# Side-chain changes in a nanobody directed at a HotDog-fold protein

The site posed a problem of mixed chemistry. Nonpolar side chains on a helix and a neighbouring strand lay among acidic residues and exposed backbone groups, so a binder had to cover greasy surface while accommodating polar atoms that would otherwise bond to water. The target was a HotDog ACOT-type domain-containing protein from Clostridiales bacterium 38-18, and the binder was a nanobody (VHH).

Target sequence: MLKTSRLIKSEDLNHHGTLFAGRMAEWFVEASFGAAAVAVKNPDQIVCLKVHGLEFRRPAKKGDLIELTAQIANHGRTSITVHCDAKSAISHEPYVSGFITFVNVDEMGNKQPHNLEISYETEELKRLNLEAKALK

Starting nanobody: QVQLVESGGGLVQPGRSLRLSCAASGYLIFALPMAWYRQAPGKQRELVASIQFGDRTRYADSVKGRFTISRDNGKNTVYLQMNSLKPEDTAVYYCNVRFQDYWGQGTQVTVSS

This is the structural model for those sequences.
């Protein structure tokens, strides 16, 4: 599990005074990438394969403090699927959630096994694992 | 539904520069691993350059220092800046989303005096 925080600033806002969806998407991918990269202990080995969609629940505004929580929800031999959500760090109201699948690669950029040993034993991880398996 | 359209190729003299573009549609590429490949007549297609999330780049040894891959996420477009072109760079250049079988028609680059 990797947690990151973002303060919403004027430069992050669209013409309606809310966070650009693209900026949120970038932070979402960055946090998710970080969870996978830390697990394999090498960011050079992690390449994004698919963003399974972003579910936007409410807009974020100037001065909001967002916490992104990214955790591995499923894995294959070479793949790592991460769940990420973005919530208010203060009220815990949700902004965005979704899943991203990464692949582990060698120095030539070809897929290779990651050999991670991951269990999904908490109630939250069991739920996320079931959701991640249904993405196909 | 992913479509990749390469452009910017042409006939140039050695030592000159070209900038190739790859416009993507039907899918957002901002996080995806994008690459340029090239294929000269009678040869196998080879990786020229790639760019991954976080703008991490890789280059074939034959183009290091001369070619630069970049992208503009706002335009959903990947670029290949090719400087100091040599006759050996003559090929059809293809844009590709790595690990997916999406290829455009390619753009011809010919470097000849």
């Amino acid at each position: 599990m990797l947690k990151t925080s973002r303060l919403i600033k004027s430069e992050d806002l669209n013409h309606h005074g809310t966070l650009f969806a693209g900026r949120m998407a970038e932070w979402f991918v960055e946090a998710s990438f970080g969870a996978a990269a830390v697990a394999v202990k090498n960011p050079d080995q992690i390449v994004c394969l698919k963003v399974h969609g972003l579910e936007f629940r409410r807009p974020a505004k100037k001065g909001d403090l967002i916490e992104l929580t990214a955790q591995i929800a499923n894995h294959g031999r070479t793949s790592i699927t991460v769940h990420c959500d973005a919530k208010s760090a203060i009220s815990h109201e949700p902004y965005v959630s979704g899943f991203i699948t990464f692949v582990n690669v060698d120095e030539m950029g070809n897929k290779q096994p990651h050999n991670l040993e991951i269990s999904y034993e908490t109630e939250e991880l069991k739920r996320l694992n079931l959701e991640a398996k249904a993405l196909k | 539904q992913v479509q990749l359209v390469e452009s910017g190729g042409g006939l140039v003299q050695p030592g000159r520069s070209l900038r190739l573009s790859c416009a993507a549609s039907g899918y957002l590429i901002f996080a995806l691993p994008m690459a340029w490949y090239r294929q000269a007549p009678g040869k196998q297609r080879e990786l020229v350059a790639s760019i991954q999330f976080g703008d991490r780049t890789r280059y074939a040894d034959s183009v290091k220092g001369r070619f630069t891959i970049s992208r503009d996420n706002g335009k959903n477009t990947v670029y290949l800046q090719m400087n100091s072109l040599k006759p050996e760079d003559t090929a059809v250049y293809y844009c590709n989303v790595r690990f997916q079988d999406y290829w455009g028609q390619g753009t011809q680059v010919t470097v000849s005096s």

All structures and binding outcomes were predicted, and none was measured. Each mutant was compared with its parent, the best design up to that point. Residues are numbered sequentially along each chain, not by an antibody scheme.

## Leu32Thr

Leu32, in the nanobody's CDR1, grazed Cys48 and Leu49 on the target strand. The Leu32Thr mutant was predicted to show weaker binding than the parent and was set aside. It could not be placed reliably, but a shorter, more polar side chain may have suited this nonpolar stretch poorly.

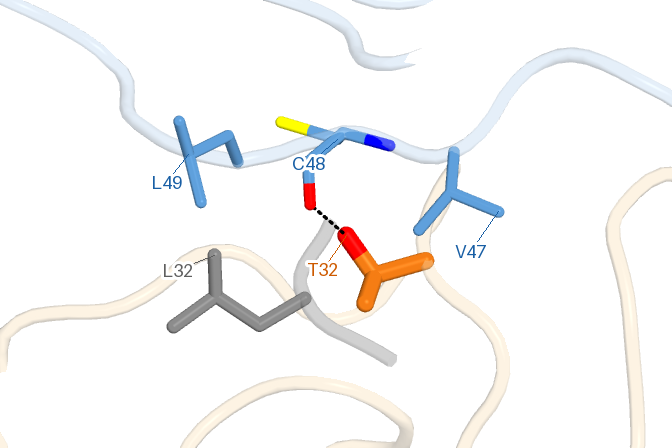
Leu32Thr is shown near target Val47, Cys48 and Leu49, with the old side chain gray, the new one orange and target residues blue. These views use one predicted model apiece and draw its polar contacts as dashes; only those that persist from model to model count as bonds in the text.

## Phe30Ile

Phe30 of CDR1 rested against Ala25, Glu26 and Val29 on the target helix. Introducing Phe30Ile brought a large decline in predicted binding, and the parent was kept. No dependable pose emerged. Branched isoleucine probably could not cover the helix as the broad ring had.

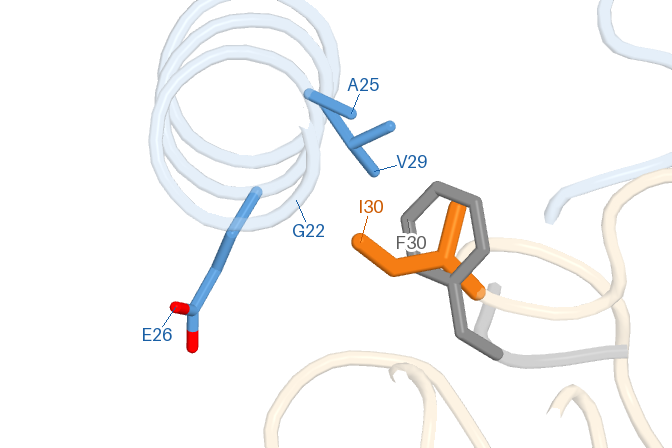
Phe30Ile is shown with target Gly22, Ala25, Glu26 and Val29.

## Leu32Trp

Tryptophan replaced the nanobody leucine that skimmed target Cys48 and Leu49. According to the prediction, this mutant bound far worse than the parent, and it was discarded. Its position on the target was uncertain, although the rigid indole may have been too bulky beside the strand.

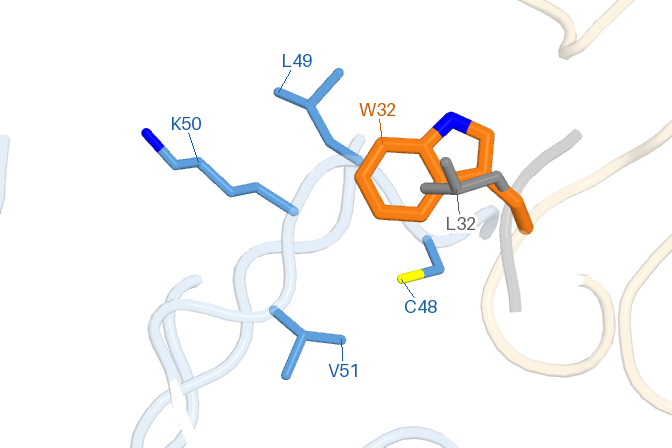
Leu32Trp is shown with target Cys48, Leu49, Lys50 and Val51.

## Phe53Tyr and Gln100Leu

Phe53 of CDR2 lay against target Val29, Glu30 and Phe33, while Gln100 of CDR3 brushed target Leu49. In the presence of both changes, modelled binding appeared greatly diminished, and neither was kept. Without a trustworthy pose, there were no contacts to explain the loss, and it could not be assigned to either change.

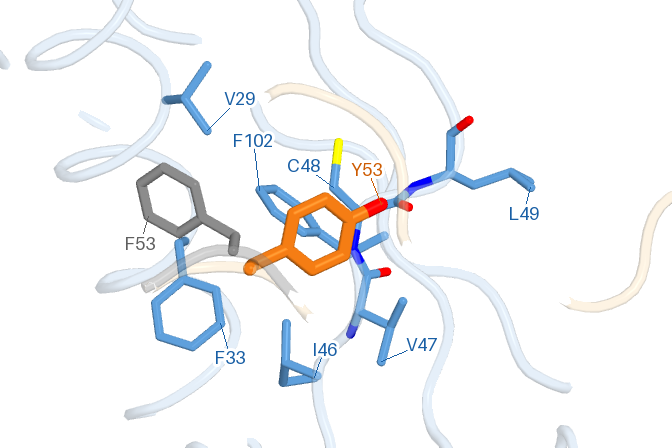
Phe53Tyr is shown with the mutant laid onto the parent's pose, near target Val29, Phe33, Ile46 to Leu49 and Phe102.

## Ala31Gly

Ala31 of CDR1 set its methyl group against target Val29. The predicted interaction suffered severely with Ala31Gly, so alanine stayed. The complex could not be modelled with confidence. Glycine removed the methyl group and may also have loosened the loop bearing nanobody Phe30.

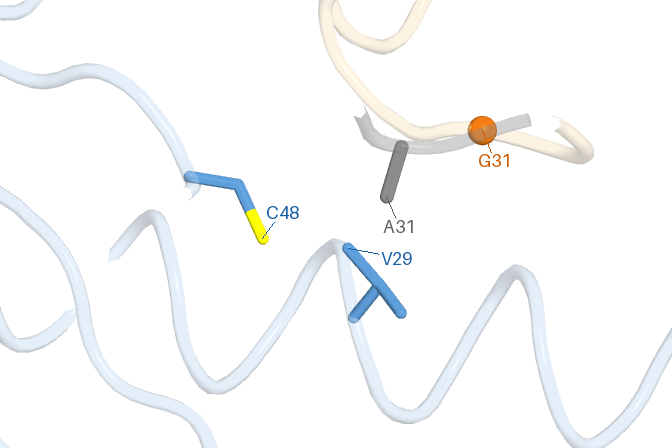
Ala31Gly is shown with target Val29 and Cys48.

## Tyr27Phe and Pro33Tyr

In CDR1, Tyr27 made only a glancing contact with target Val51, and Pro33 sat on target Val47. The double mutant was expected to show stronger binding than the parent, and it became the new parent.

Phe27 had no consistent target contact, whereas Tyr33 still covered Val47. Nanobody Gln52 gained a hydrogen bond to the backbone of target Ile46, and nanobody Gln100 settled against target Leu49, although nanobody Arg98 stopped packing against target Gly109. The larger ring at position 33 may have seated the binder better on the strand, but the two changes were not tested separately.

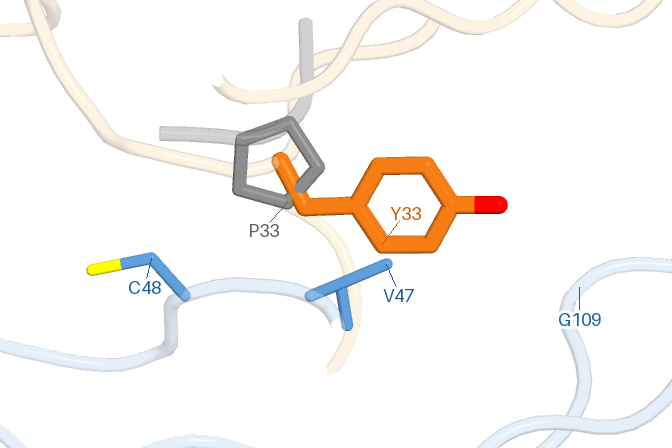
Pro33Tyr is shown with target Val47, Cys48 and Gly109.

## Arg56Leu

Arg56 of CDR2 leaned on target Asp44 and formed a salt bridge with it. Introducing Arg56Leu gave essentially no shift in predicted binding, and the parent was retained. Leucine still touched Asp44 but could not pair with its charge, and nanobody Phe30 lost contact with target Glu26. The salt bridge thus seemed dispensable, as solvent-exposed ion pairs often are.

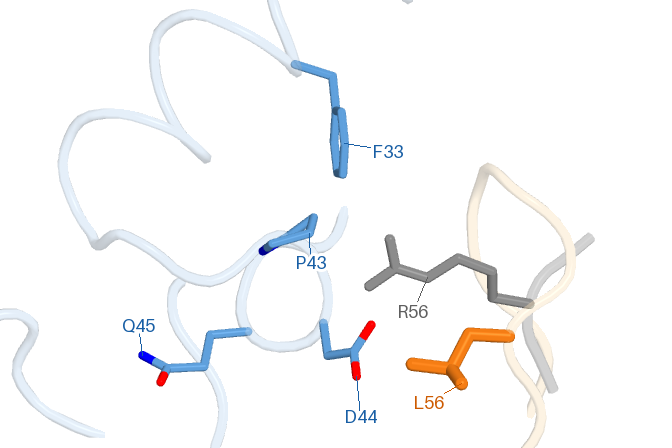
Arg56Leu is shown with target Phe33, Pro43, Asp44 and Gln45.

## Gln52Arg

Gln52 of CDR2 hydrogen-bonded to the target's Ile46 backbone and lay against its Val47. According to the prediction, Gln52Arg bound about as well as the parent, and it was not carried forward. Arginine bonded to the target's Asp44 backbone instead and packed against Asp44 and Val47, while nanobody Arg58 lost its packing on target Gly109. The exchanges apparently balanced out.

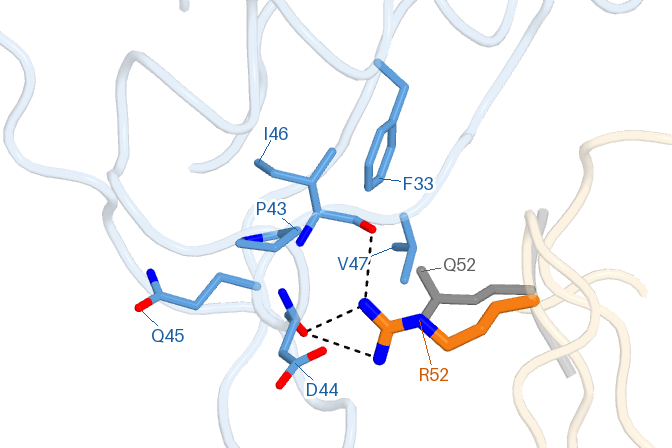
Gln52Arg is shown with target Phe33 and Pro43 to Val47.

## Leu32Met

In the current parent, nanobody Leu32 lightly touched target Cys48, Leu49 and Lys50. In the presence of Leu32Met, predicted binding appeared enhanced, and the change was adopted.

Met32 packed against target Leu49, though contacts were lost between nanobody Ala31 and target Cys48 and between nanobody Phe99 and target Val103. A flexible, unbranched, nonpolar chain plausibly reached the strand where threonine was too short and tryptophan too bulky, although those had been tested in the starting design.

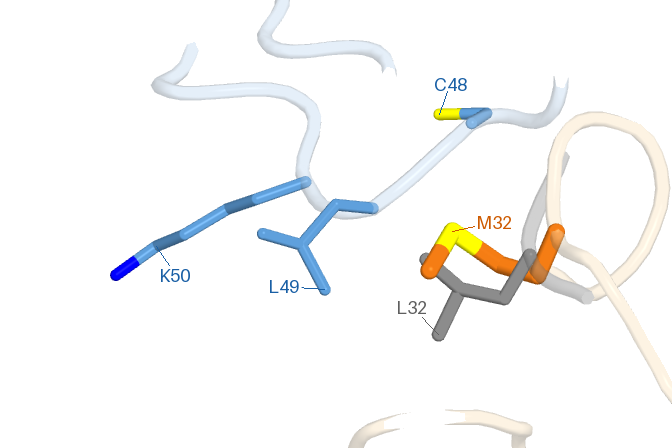
Leu32Met is shown with target Cys48, Leu49 and Lys50.

## Arg58Gln

Arg58 of CDR2 hydrogen-bonded to the backbone at target Asp44 and Glu107 and rested on target Gly109. The modelled interaction suffered with Arg58Gln, and arginine was kept.

Glutamine preserved only the Glu107 bond. Nanobody Gln52 also lost its bond to target Ile46, and nanobody Arg56 no longer packed on target Asp44. The shorter side chain was probably unable to span the two target segments.

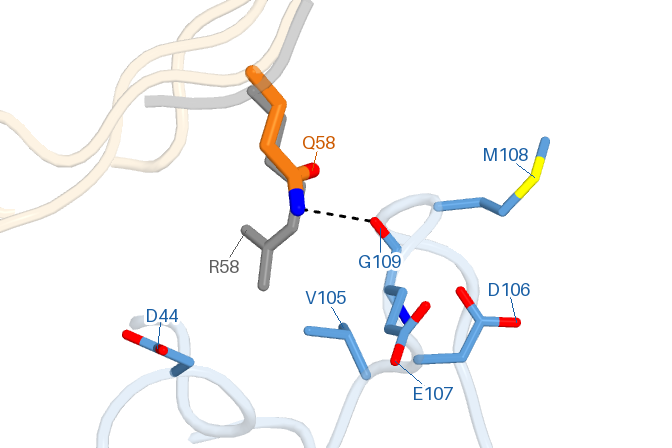
Arg58Gln is shown with target Asp44 and Val105 to Gly109.

## Arg58His

Histidine replaced the same nanobody arginine, which linked target Asp44 to Glu107 and Gly109. This mutant was expected to show weaker binding than the parent and was not retained.

His58 only brushed target Glu107. Nanobody Arg56 took over from Gln52 in bonding to the target's Ile46 backbone, but lost its packing on target Pro43 and Asp44. Both substitutions at position 58 pointed to a need for arginine's reach and multiple hydrogen-bond donors.

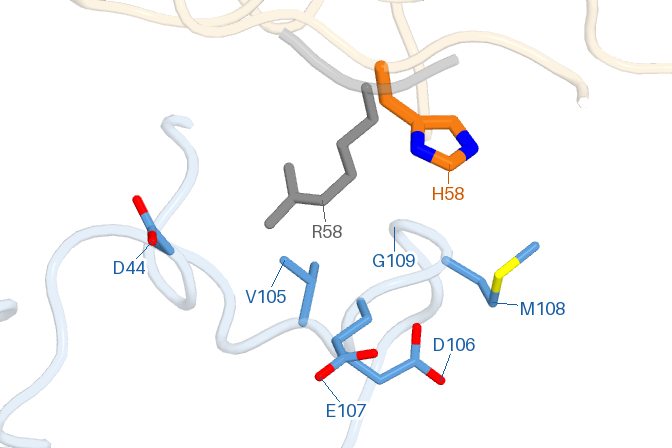
Arg58His is shown with target Asp44 and Val105 to Gly109.

## Tyr33Ser

Nanobody Tyr33 covered Val47 on the target strand. Introducing Tyr33Ser produced a decline in predicted binding, so tyrosine remained.

Serine scarcely reached target Val47 and Cys48. Nanobody Phe99 regained target Val103, but nanobody Arg98 lost a hydrogen bond to target Asn110. Proline and tyrosine had both packed on Val47, suggesting that serine offered too little nonpolar surface.

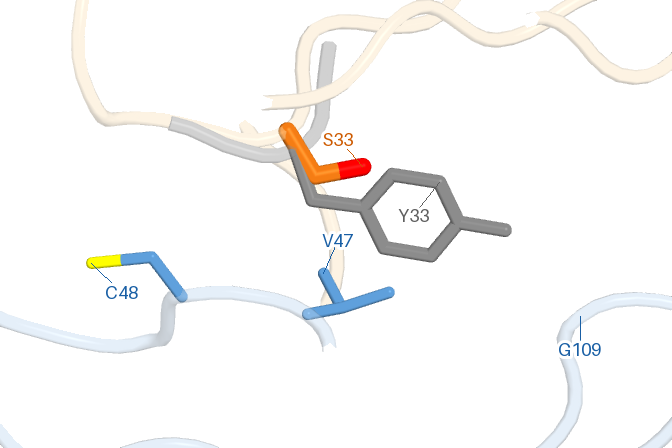
Tyr33Ser is shown with target Val47, Cys48 and Gly109.

## Phe53Leu

The ring of nanobody Phe53 spanned target Val29, Glu30 and Phe33. According to the prediction, Phe53Leu bound worse than the parent, and it was dropped. Leucine kept the contacts with Val29 and Phe33 but lost Glu30, probably because it covered less of the helix.

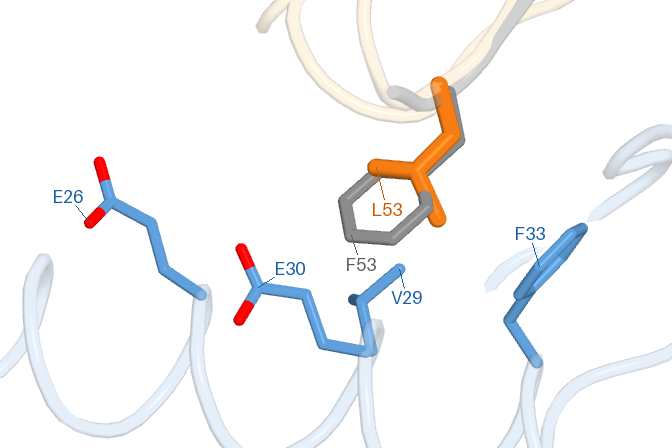
Phe53Leu is shown with target Glu26, Val29, Glu30 and Phe33.

## Arg56His

Nanobody Arg56 now packed against target Pro43 and Asp44, bonding to the backbone of the former and forming a salt bridge with the latter. In the presence of Arg56His, computed binding appeared enhanced, and this mutant became the parent.

His56 retained only the packing on Asp44. However, nanobody Gln52 gained a hydrogen bond to the target's Asp44 backbone, and nanobody Arg58 gained contact with target Met108. The compact, polar ring may have let these neighbours settle more closely. Leucine had brought no gain in an earlier parent, so removing the charge was unlikely to be the whole explanation.

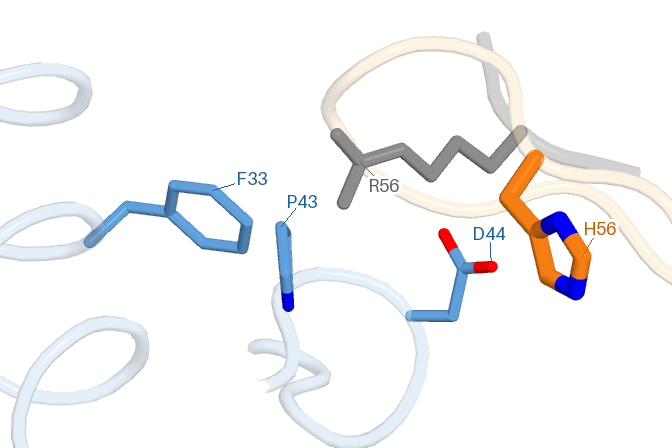
Arg56His is shown with target Phe33, Pro43 and Asp44.

## Phe53Tyr and Gln100Leu in the His56 parent

Nanobody Phe53 still lay against target Val29, Glu30 and Phe33, while nanobody Gln100 now hydrogen-bonded to the target's Leu49 backbone. With this pair of changes, the predicted interaction was essentially unaffected, and the parent was kept.

Tyr53 contacted the same helix residues, and Leu100 traded the hydrogen bond for packing on Leu49. The same pair had been severely damaging in the starting design, so the intervening changes may have made the interface more tolerant.

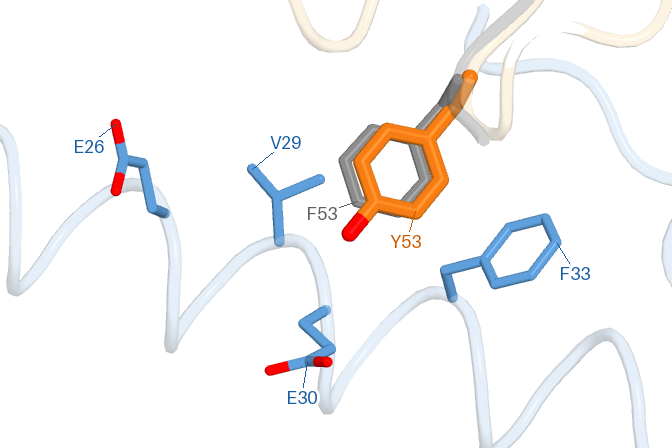
Phe53Tyr is shown with target Glu26, Val29, Glu30 and Phe33.

## The final design

The best design carried Tyr27Phe, Leu32Met, Pro33Tyr and Arg56His. It was predicted to bind far better than the starting nanobody, and its interface was modelled with confidence.

Final nanobody: QVQLVESGGGLVQPGRSLRLSCAASGFLIFAMYMAWYRQAPGKQRELVASIQFGDHTRYADSVKGRFTISRDNGKNTVYLQMNSLKPEDTAVYYCNVRFQDYWGQGTQVTVSS

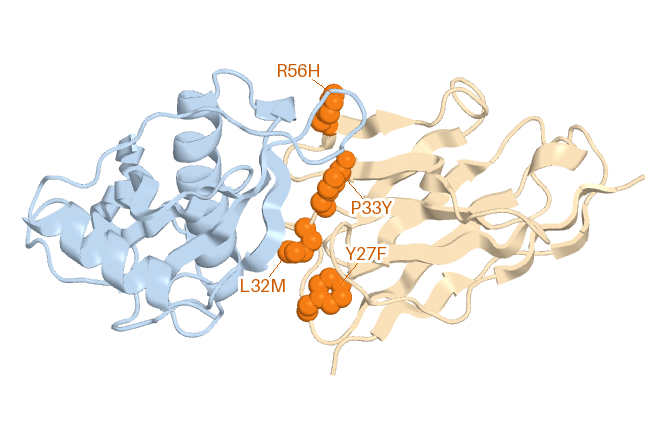
The final complex is shown with the target pale blue, the binder pale orange and the side chains that differ from the start as orange spheres.

## What the predictions favored at this site

On the target helix around Val29, the predictions favored aromatic rings at nanobody positions 30 and 53, with alanine at 31. Along the target strand, they favored a substantial ring at nanobody position 33 over Val47, and flexible methionine at 32, which lay against Cys48 in the final model.

The favored polar contacts were with the target's backbone. Nanobody Gln52 bonded to Pro43, Asp44 and Ile46, Arg58 bridged Asp44 and Glu107, and Gln100 bonded to Leu49. Of these, position 58 most clearly needed a long hydrogen-bond donor. At position 56, histidine was preferred to a salt-bridging arginine. In CDR3, Arg98 bonded to target Gly109 and Phe99 packed on target Val105 and Lys111, but neither was varied.

The changes to avoid, by prediction, were aliphatic replacements at nanobody positions 30 and 53, glycine at 31, threonine or tryptophan at 32, serine at 33, and shorter side chains at 58.